The starting design is a 74-residue helical minibinder that lays its first helix against the target, an NTF2 fold immunity protein domain-containing protein from Paenibacillus. All structures and binding changes described here are computed, and none has been checked by experiment.

Target: MLRNNKEKRDLERAAAQIFIDIYNNNHDPKLRLLYQRERPDAVVQVQDATLRPIGIEITHLFYDSEEAKMLLGRSKASSHSMELIELLVKELNNRIQVKEAKISTYSSEYPIALLIRNASPAFGMSEILREKHLIYKPQGKFTHVWFLSRDGSSEWLLKDLNGL

Starting design: MTEEEKKYEKVHALKHMLVHKARKKGIDVKKFLKILNSEPFADIVEVLAVHHLDSITDEEKDALIEAIDKEIKK

Co-folded model of the target and the binder:
């Protein structure tokens, strides 16, 4: 349990930092990580001193729980049937909807964005976005629904799923 | 990022690049991932990702993919 919680927080911190680096390369004003917490998972600050912090709720996209176990522990490889790209998109949709349902439980004096890190090695950004007609349309509960994914290389890409 | 987080991301990057190439070659992704995440390939990938991610060539990746595909076809 403690190791799983530490691993979760480590992955969240890594995802938040990757997001901040990419965001800052392409946007102004710049962001910096303030701290991690529960609900939301991270708090970032616009470098302009006039603004409230921004909450970042973070979730990781896998095919299923067995893929998550494999990525966290090498000895847990499974013979489960790997699913088509449509099932990965179904899990993406589930993650967005679950987070939208939970947002009302957060004490939020500041805006909250959702960050979805694609943790599955199986499909990249282009492959997932080719199926955009299957992607659930976020209902505006988050200021942004950021999707963070590789696309065949070690480079990261960032896309806002709001307004697809 | 901590060194442990950097290692995780390097391993993820290499696995993703290998799966991406394997899929483009028509290799079954489920079977490929099973072998990729098992010994000895998991250890090979870890060493390559940690020490050689920036220098690994397409030829070296293809050789590893071919070795895994050979295991699939056993």
């Amino acid at each position: 349990m403690l190791r799983n919680n530490k691993e979760k927080r480590d992955l969240e911190r890594a995802a938040a930092q990757i997001f901040i680096d990419i965001y800052n390369n392409n946007h102004d004003p710049k962001l910096r990580l303030l701290y991690q917490r529960e609900r939301p998972d991270a708090v970032v600050q616009v470098q302009d001193a006039t603004l409230r912090p921004i909450g970042i709720e973070i979730t990781h996209l896998f095919y299923d729980s067995e893929e998550a176990k494999m990525l966290l522990g090498r000895s847990k490889a499974s013979s489960h049937s790997m699913e088509l790209i449509e099932l990965l998109v179904k899990e993406l949709n589930n993650r967005i909807q679950v987070k939208e349902a939970k947002i009302s439980t957060y004490s939020s004096e500041y805006p909250i964005a959702l960050l979805i890190r694609n943790a599955s090695p199986a499909f990249g950004m282009s492959e997932i976005l080719r199926e955009k007609h299957l992607i659930y349309k976020p209902q505006g509960k988050f200021t942004h629904v950021w999707f963070l994914s590789r696309d065949g290389s070690s480079e990261w890409l960032l896309k806002d799923l709001n307004g697809l | 990022m901590t060194e442990e987080e950097k290692k995780y991301e390097k391993v993820h990057a290499l696995k993703h690049m290998l799966v991406h190439k394997a899929r483009k070659k028509g290799i079954d992704v489920k079977k490929f991932l099973k072998i990729l995440n098992s010994e000895p390939f998991a250890d090979i990938v870890e060493v390559l990702a940690v020490h050689h991610l920036d220098s690994i060539t397409d030829e070296e990746k293809d050789a590893l993919i071919e070795a895994i595909d050979k295991e699939i076809k056993k």

The binder's M1, E5 and Y8 meet the target helix carrying D10, L11, R13 and A14, while binder E9 forms salt bridges with target R117 and R150. Further along, binder residues H12 to R23 follow two target loops, one around P121 and the other running from R150 to S154. Each candidate below is made from the best design so far, the incumbent, and compared with it.

What does M to Q at position 17 do?

Result: Computed binding drops sharply. Binder M17 rests against target S153, and with glutamine there the binder cannot be placed reliably. The two side chains are similar in length, which suggests that methionine's nonpolar character matters here.

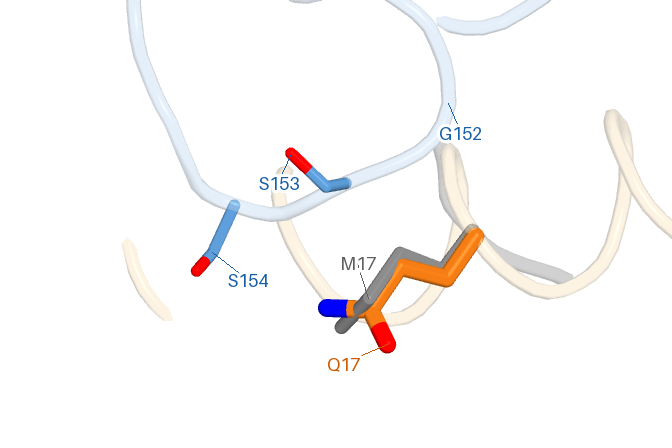
M to Q at position 17 beside target G152, S153 and S154, with the old side chain gray, the new one orange and target residues blue. Throughout, dashed lines are the polar contacts of just the one model drawn; only those that persist from model to model count as bonds in the text.

What about E to D at position 4, E to Q at position 9 and A to G at position 13?

Result: The modelled interface deteriorates badly, leaving no dependable pose. Binder E4 has no regular partner, but glutamine at 9 removes the charge that pairs with target R117 and R150. Glycine at 13 removes a methyl group touching target R150 and S154, and may loosen the helix. Either loss could contribute.

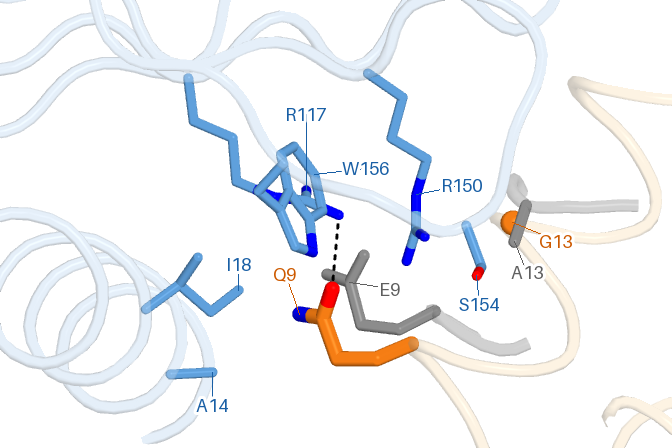
E to Q at position 9 and A to G at position 13, near target R117, R150 and S154.

How do K to I at position 30, N to W at position 37 and E to W at position 46 fare?

Result: Computed binding is essentially unchanged, and the starting design stays. None of the original residues touches the target consistently. On the binder's second helix, I30 now reaches target L84 and W37 reaches target A68, while W46 on the third finds no partner. Binder H16 also stops leaning on target P121, so gains and losses may cancel.

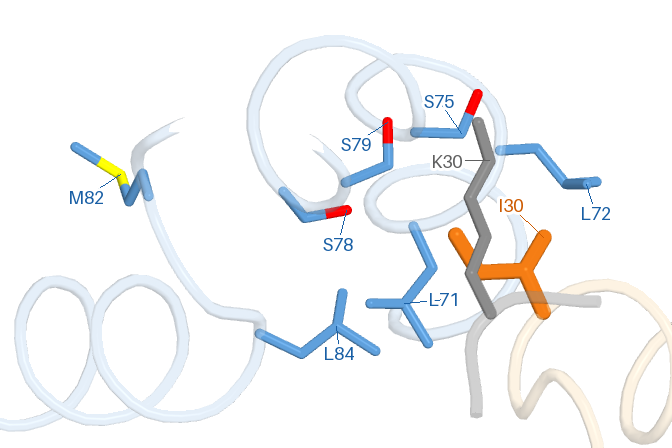
K to I at position 30, near target L71, L72, M82 and L84.

What happens with Y to F at position 8, H to F at position 20 and A to G at position 49?

Result: Computed binding goes up substantially, and this candidate becomes the incumbent with all three mutations. Binder H20 touched only target G152, whereas F20 also lies against target F123, E127 and D151. Binder F8 keeps the contact with target L11, and position 49 has no partner before or after. A nonpolar ring fitting between the two loops is the likeliest explanation, though the mutations are not tested separately.

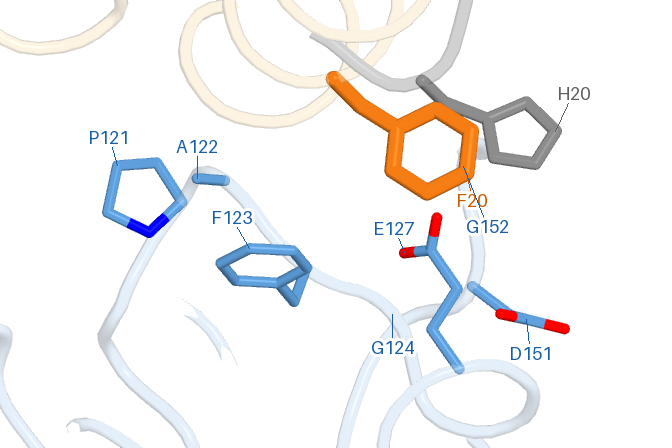
H to F at position 20, among target F123, E127, D151 and G152.

What follows from F to V at position 8, E to Q at position 9 and M to A at position 17?

Result: Computed binding falls steeply, and the binder's placement becomes uncertain. The candidate shrinks the side chains facing target L11 and S153 and neutralizes the partner of target R117 and R150, plausibly weakening three footholds at once.

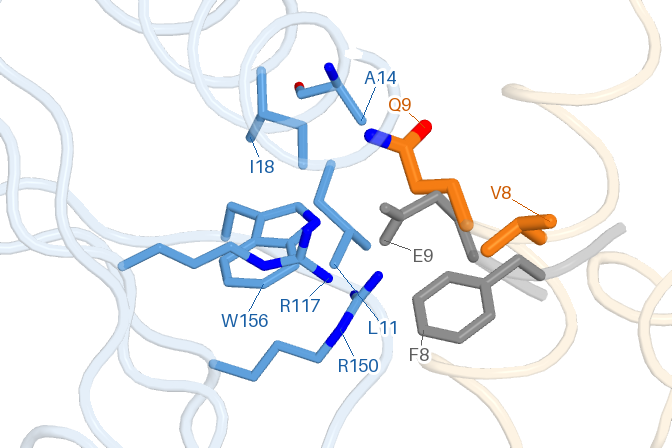
E to Q at position 9 and F to V at position 8, near target L11, R117 and R150.

How does A to E at position 67 play out?

Result: The modelled interface deteriorates markedly. Neither residue at this site on the binder's fourth helix holds a target contact. Elsewhere, binder F20 and R23 lose their packing against target F123 and A122 respectively, while binder H16 regains it with target P121. The contacts do not explain how the mutation causes this.

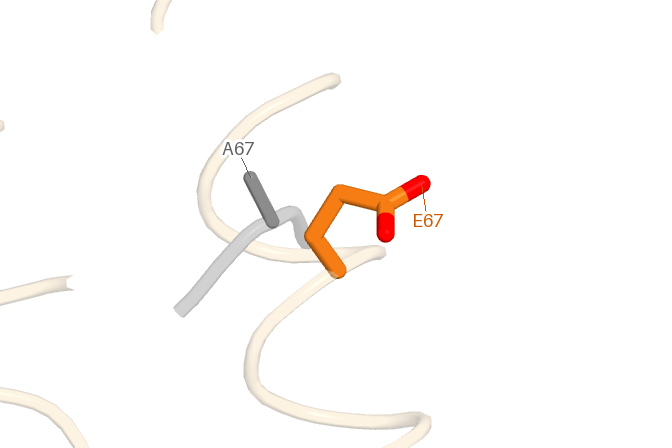
A to E at position 67, with no target residue close enough to draw.

What about M to F at position 17, F to Y at position 20 and R to H at position 23?

Result: Computed binding goes far down, with no trustworthy pose. Binder R23 hydrogen-bonds to the backbone of target A122, rests on F123 and forms a salt bridge with E127. Histidine, shorter and mostly neutral, is unlikely to do all that. The added hydroxyl at 20 or the ring beside target S153 could also be responsible.

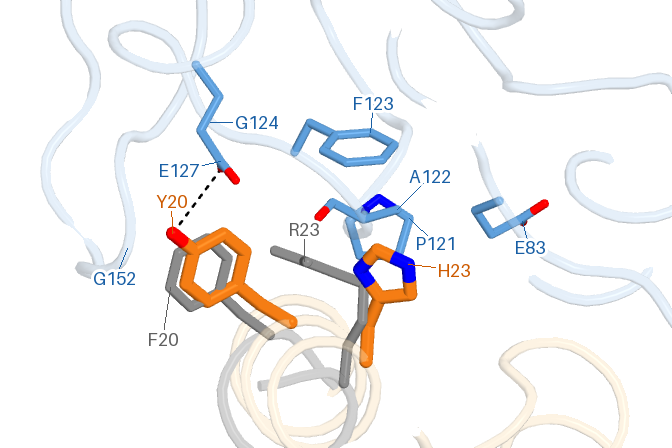
F to Y at position 20 and R to H at position 23, near target A122, F123 and E127.

What does A to W at position 13 do?

Result: The modelled interface deteriorates severely, and no clear arrangement emerges. Binder A13 sits directly against target S154, so there is probably too little room for tryptophan's double ring.

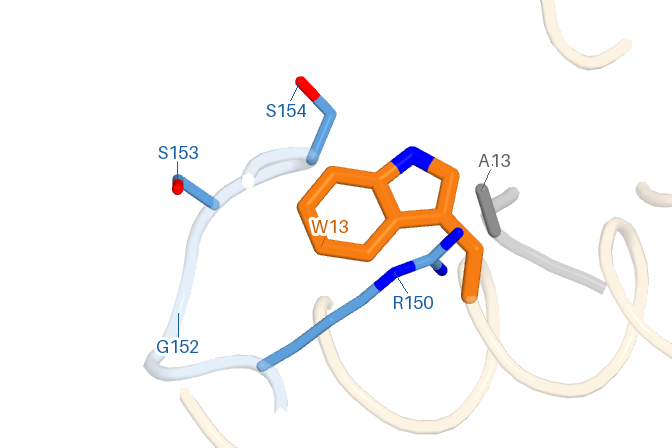
A to W at position 13, beside target R150, S153 and S154.

How do M to E at position 1, F to L at position 20 and R to Y at position 23 fare?

Result: Computed binding plunges, and the pose is left in doubt. Glutamate puts a charge where binder M1 touched target A14, leucine replaces the flat ring between the loops, and tyrosine cannot form a salt bridge with target E127. Their individual costs cannot be separated.

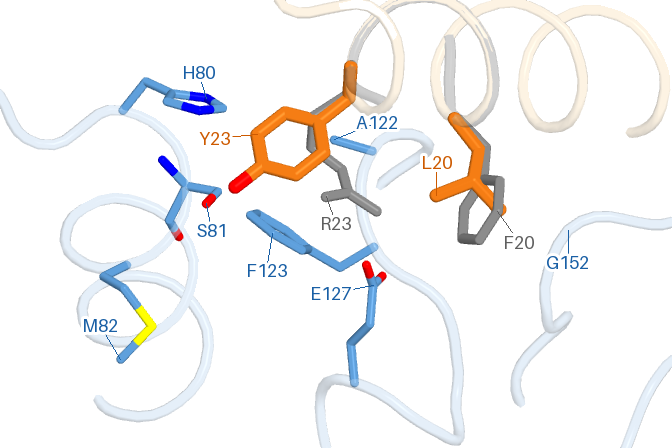
F to L at position 20 and R to Y at position 23, laid onto the incumbent's pose near target A122, F123 and E127.

What happens with V to A at position 19?

Result: Computed binding goes down. Alanine still touches target P121 and A122, as valine did, while binder F20 trades target F123 for G124. The smaller side chain probably covers this nonpolar patch less fully.

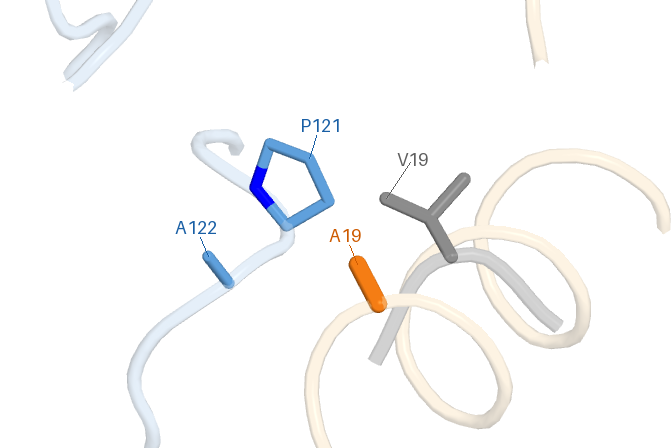
V to A at position 19, beside target P121 and A122.

What follows from F to A at position 8, V to L at position 19 and R to H at position 23?

Result: The modelled interface deteriorates greatly, and the binder has no reliable position. Alanine removes the ring against target L11, leucine adds bulk by target P121 and A122, and histidine likely forfeits the salt bridge to target E127. Leucine's own effect remains unknown.

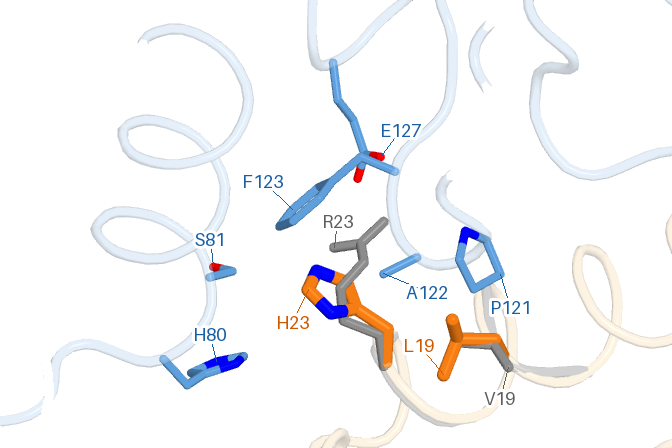
R to H at position 23 and V to L at position 19, laid onto the incumbent's pose near target P121, A122 and E127.

What about M to T at position 1, M to R at position 17 and F to E at position 20?

Result: Computed binding drops a long way, without a convincing pose. Three nonpolar side chains at the interface become polar or charged. Glutamate at 20 looks especially unsuitable, since it would face the target's acidic E127 and D151, but the changes beside target A14 and S153 may add to the loss.

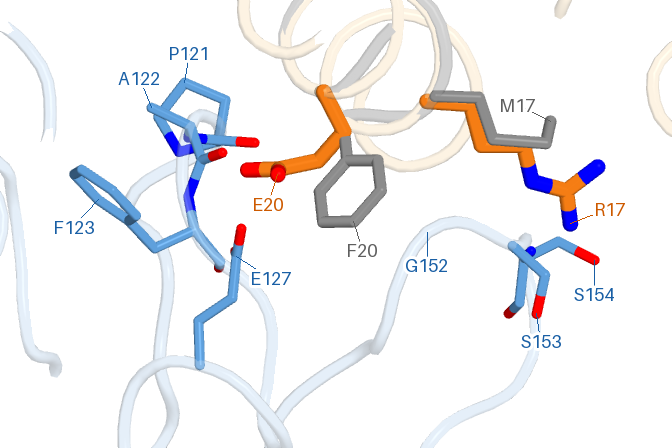
F to E at position 20 and M to R at position 17, laid onto the incumbent's pose near target F123, E127 and S153.

How do E to Y at position 9, A to I at position 13 and R to D at position 23 play out?

Result: The modelled interface deteriorates heavily, and the docking is unresolved. Tyrosine cannot balance the charge of target R117 and R150, isoleucine may crowd target S154, and aspartate would offer target E127 a like charge in place of an opposite one.

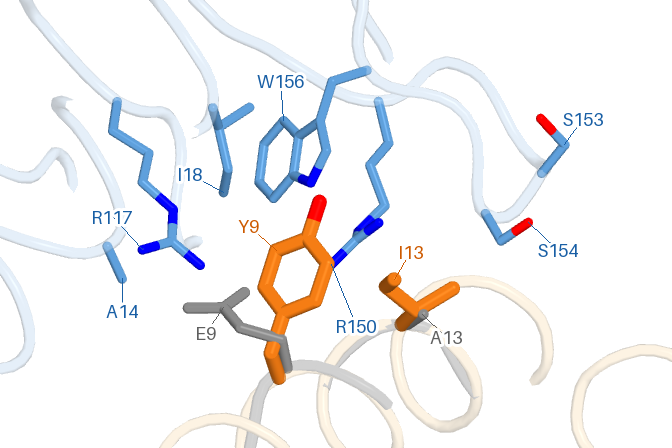
E to Y at position 9 and A to I at position 13, laid onto the incumbent's pose near target R117, R150 and S154.

What does H to Q at position 12 do?

Result: Computed binding goes up, and Q12 joins the incumbent. Binder H12 hydrogen-bonded to target R150 and the backbone of target A119, whereas glutamine only grazes R150. The contacts do not account for the gain, a reminder that more hydrogen bonds need not mean a better prediction.

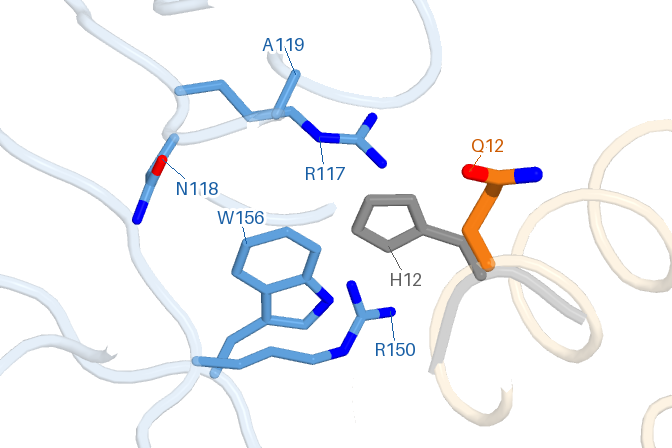
H to Q at position 12, near target R117, A119 and R150.

What happens with E to W at position 5?

Result: Computed binding falls sharply. Binder E5 sits near the like charge of target D10 but forms a salt bridge with target R13. Tryptophan gives up both interactions to lie against target D10 and L11. The salt bridge may be worth more than the new packing and the relief from repulsion together.

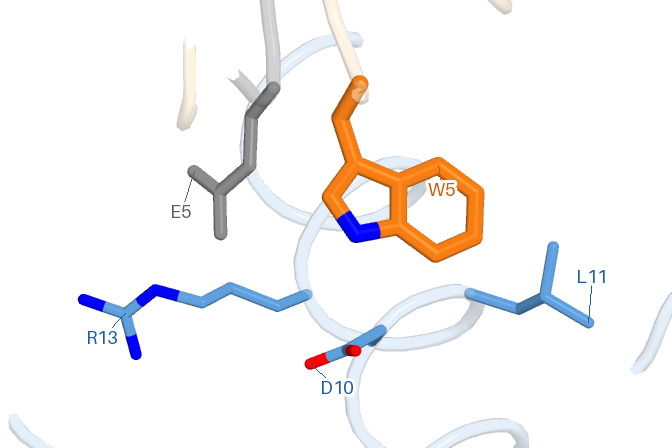
E to W at position 5, beside target D10, L11 and R13.

What follows from Q to H at position 12, F to H at position 20 and G to A at position 49?

Result: Restoring these starting residues makes the modelled interface deteriorate considerably. Binder H12 recovers its hydrogen bonds, but H20 keeps only target G152, and position 49 still has no partner. Binder K24 also loses a salt bridge to target E127, and binder L33 loses touch with target P121. This fits an important role for F20, again without isolating it.

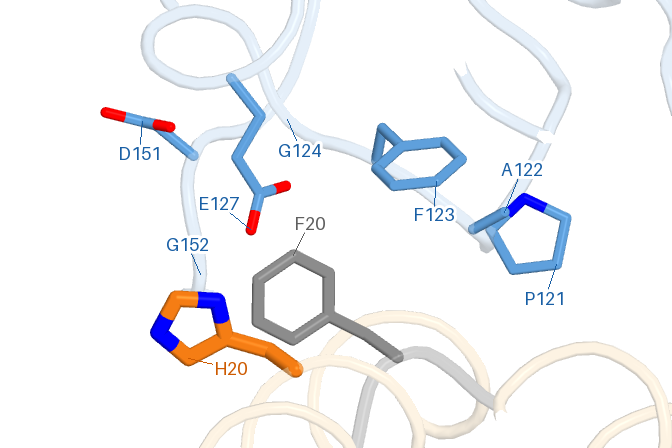
F to H at position 20, among target F123, E127, D151 and G152.

How do V to I at position 11, K to R at position 21 and K to L at position 61 fare?

Result: The modelled interface improves, and all three mutations enter the incumbent. Positions 11 and 21 on the binder's first helix and 61 on its fourth have no lasting target contact before or after. However, binder M17 and L53 now reach target S154, so the benefit may come indirectly, through how the helices settle.

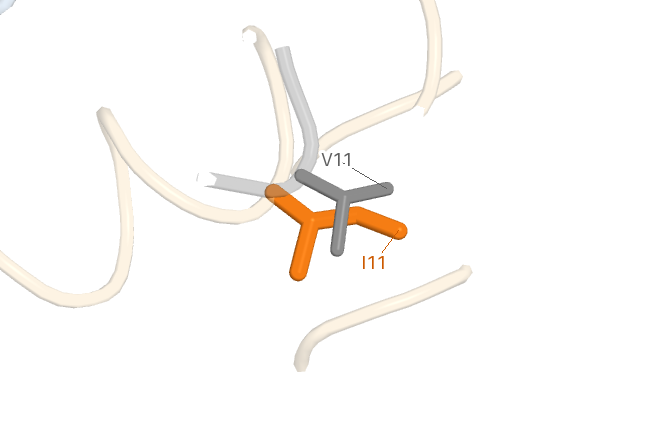
V to I at position 11, with no target residue close enough to draw.

What about E to V at position 5, H to N at position 16 and L to K at position 61?

Result: Computed binding goes down steeply, and the binder shifts on the target. Valine touches target D10 and L11 but loses the salt bridge to R13. Asparagine keeps histidine's hydrogen bonds to the backbone of target P121 and G152, without the ring's packing against R150 and G152. Position 61 stays out of contact. New contacts, including binder K30 with target L72, apparently fail to offset these losses and others at binder M17, V19 and R23.

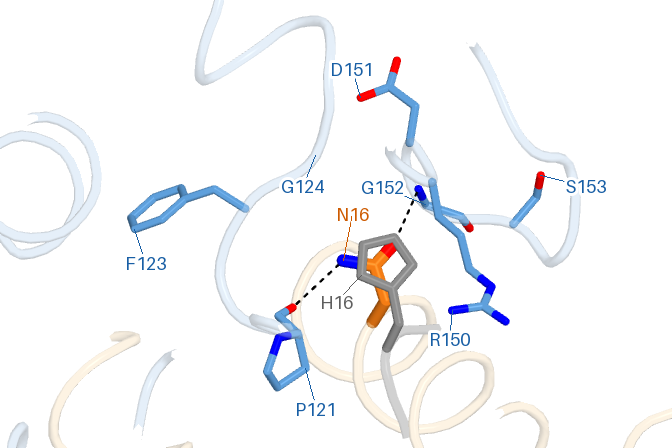
H to N at position 16, near target P121, R150 and G152.

The best design overall carries Y to F at position 8, V to I at position 11, H to Q at position 12, H to F at position 20, K to R at position 21, A to G at position 49 and K to L at position 61. Its computed binding is far above that of the starting design, and its interface is predicted with confidence.

Final design: MTEEEKKFEKIQALKHMLVFRARKKGIDVKKFLKILNSEPFADIVEVLGVHHLDSITDEELDALIEAIDKEIKK

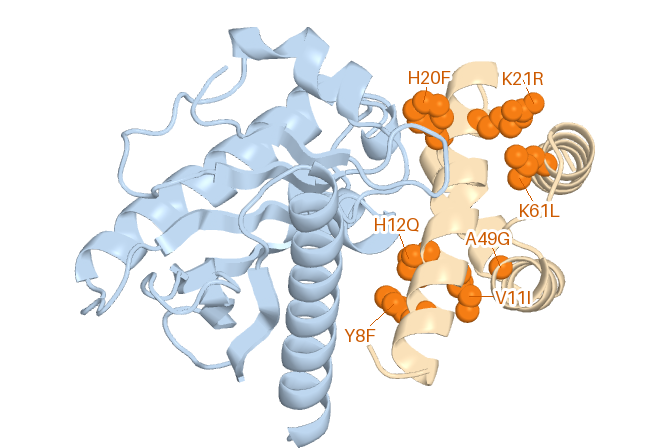
The final complex, with the target pale blue, the binder pale orange and side chains that differ from the start as orange spheres.

For this target, the predictions favor a binder whose first helix carries most of the interface and matches the target's charges: E5 facing target R13, E9 facing target R117 and R150, and R23 and K24 facing target E127. Along the two target loops they favor a small residue at binder position 13, methionine at 17, valine at 19 and phenylalanine at 20, with H16 supplying both packing and hydrogen bonds to the target backbone. Glutamine is preferred to histidine at 12. Binder M1 and F8 cover target A14 and L11, and binder V29, L33 and L53 add nonpolar support from outside the main helix.

The predictions argue against great bulk at 13, a polar replacement at 17, a smaller side chain at 19 and trading the salt bridge at 5 for packing. They also disfavor losing the charges at 9 and 23 or the phenylalanine at 20, though that evidence comes only from combined mutations. Positions away from the target deserve care too, since glutamate at 67 sharply lowers computed binding without any steady contact of its own.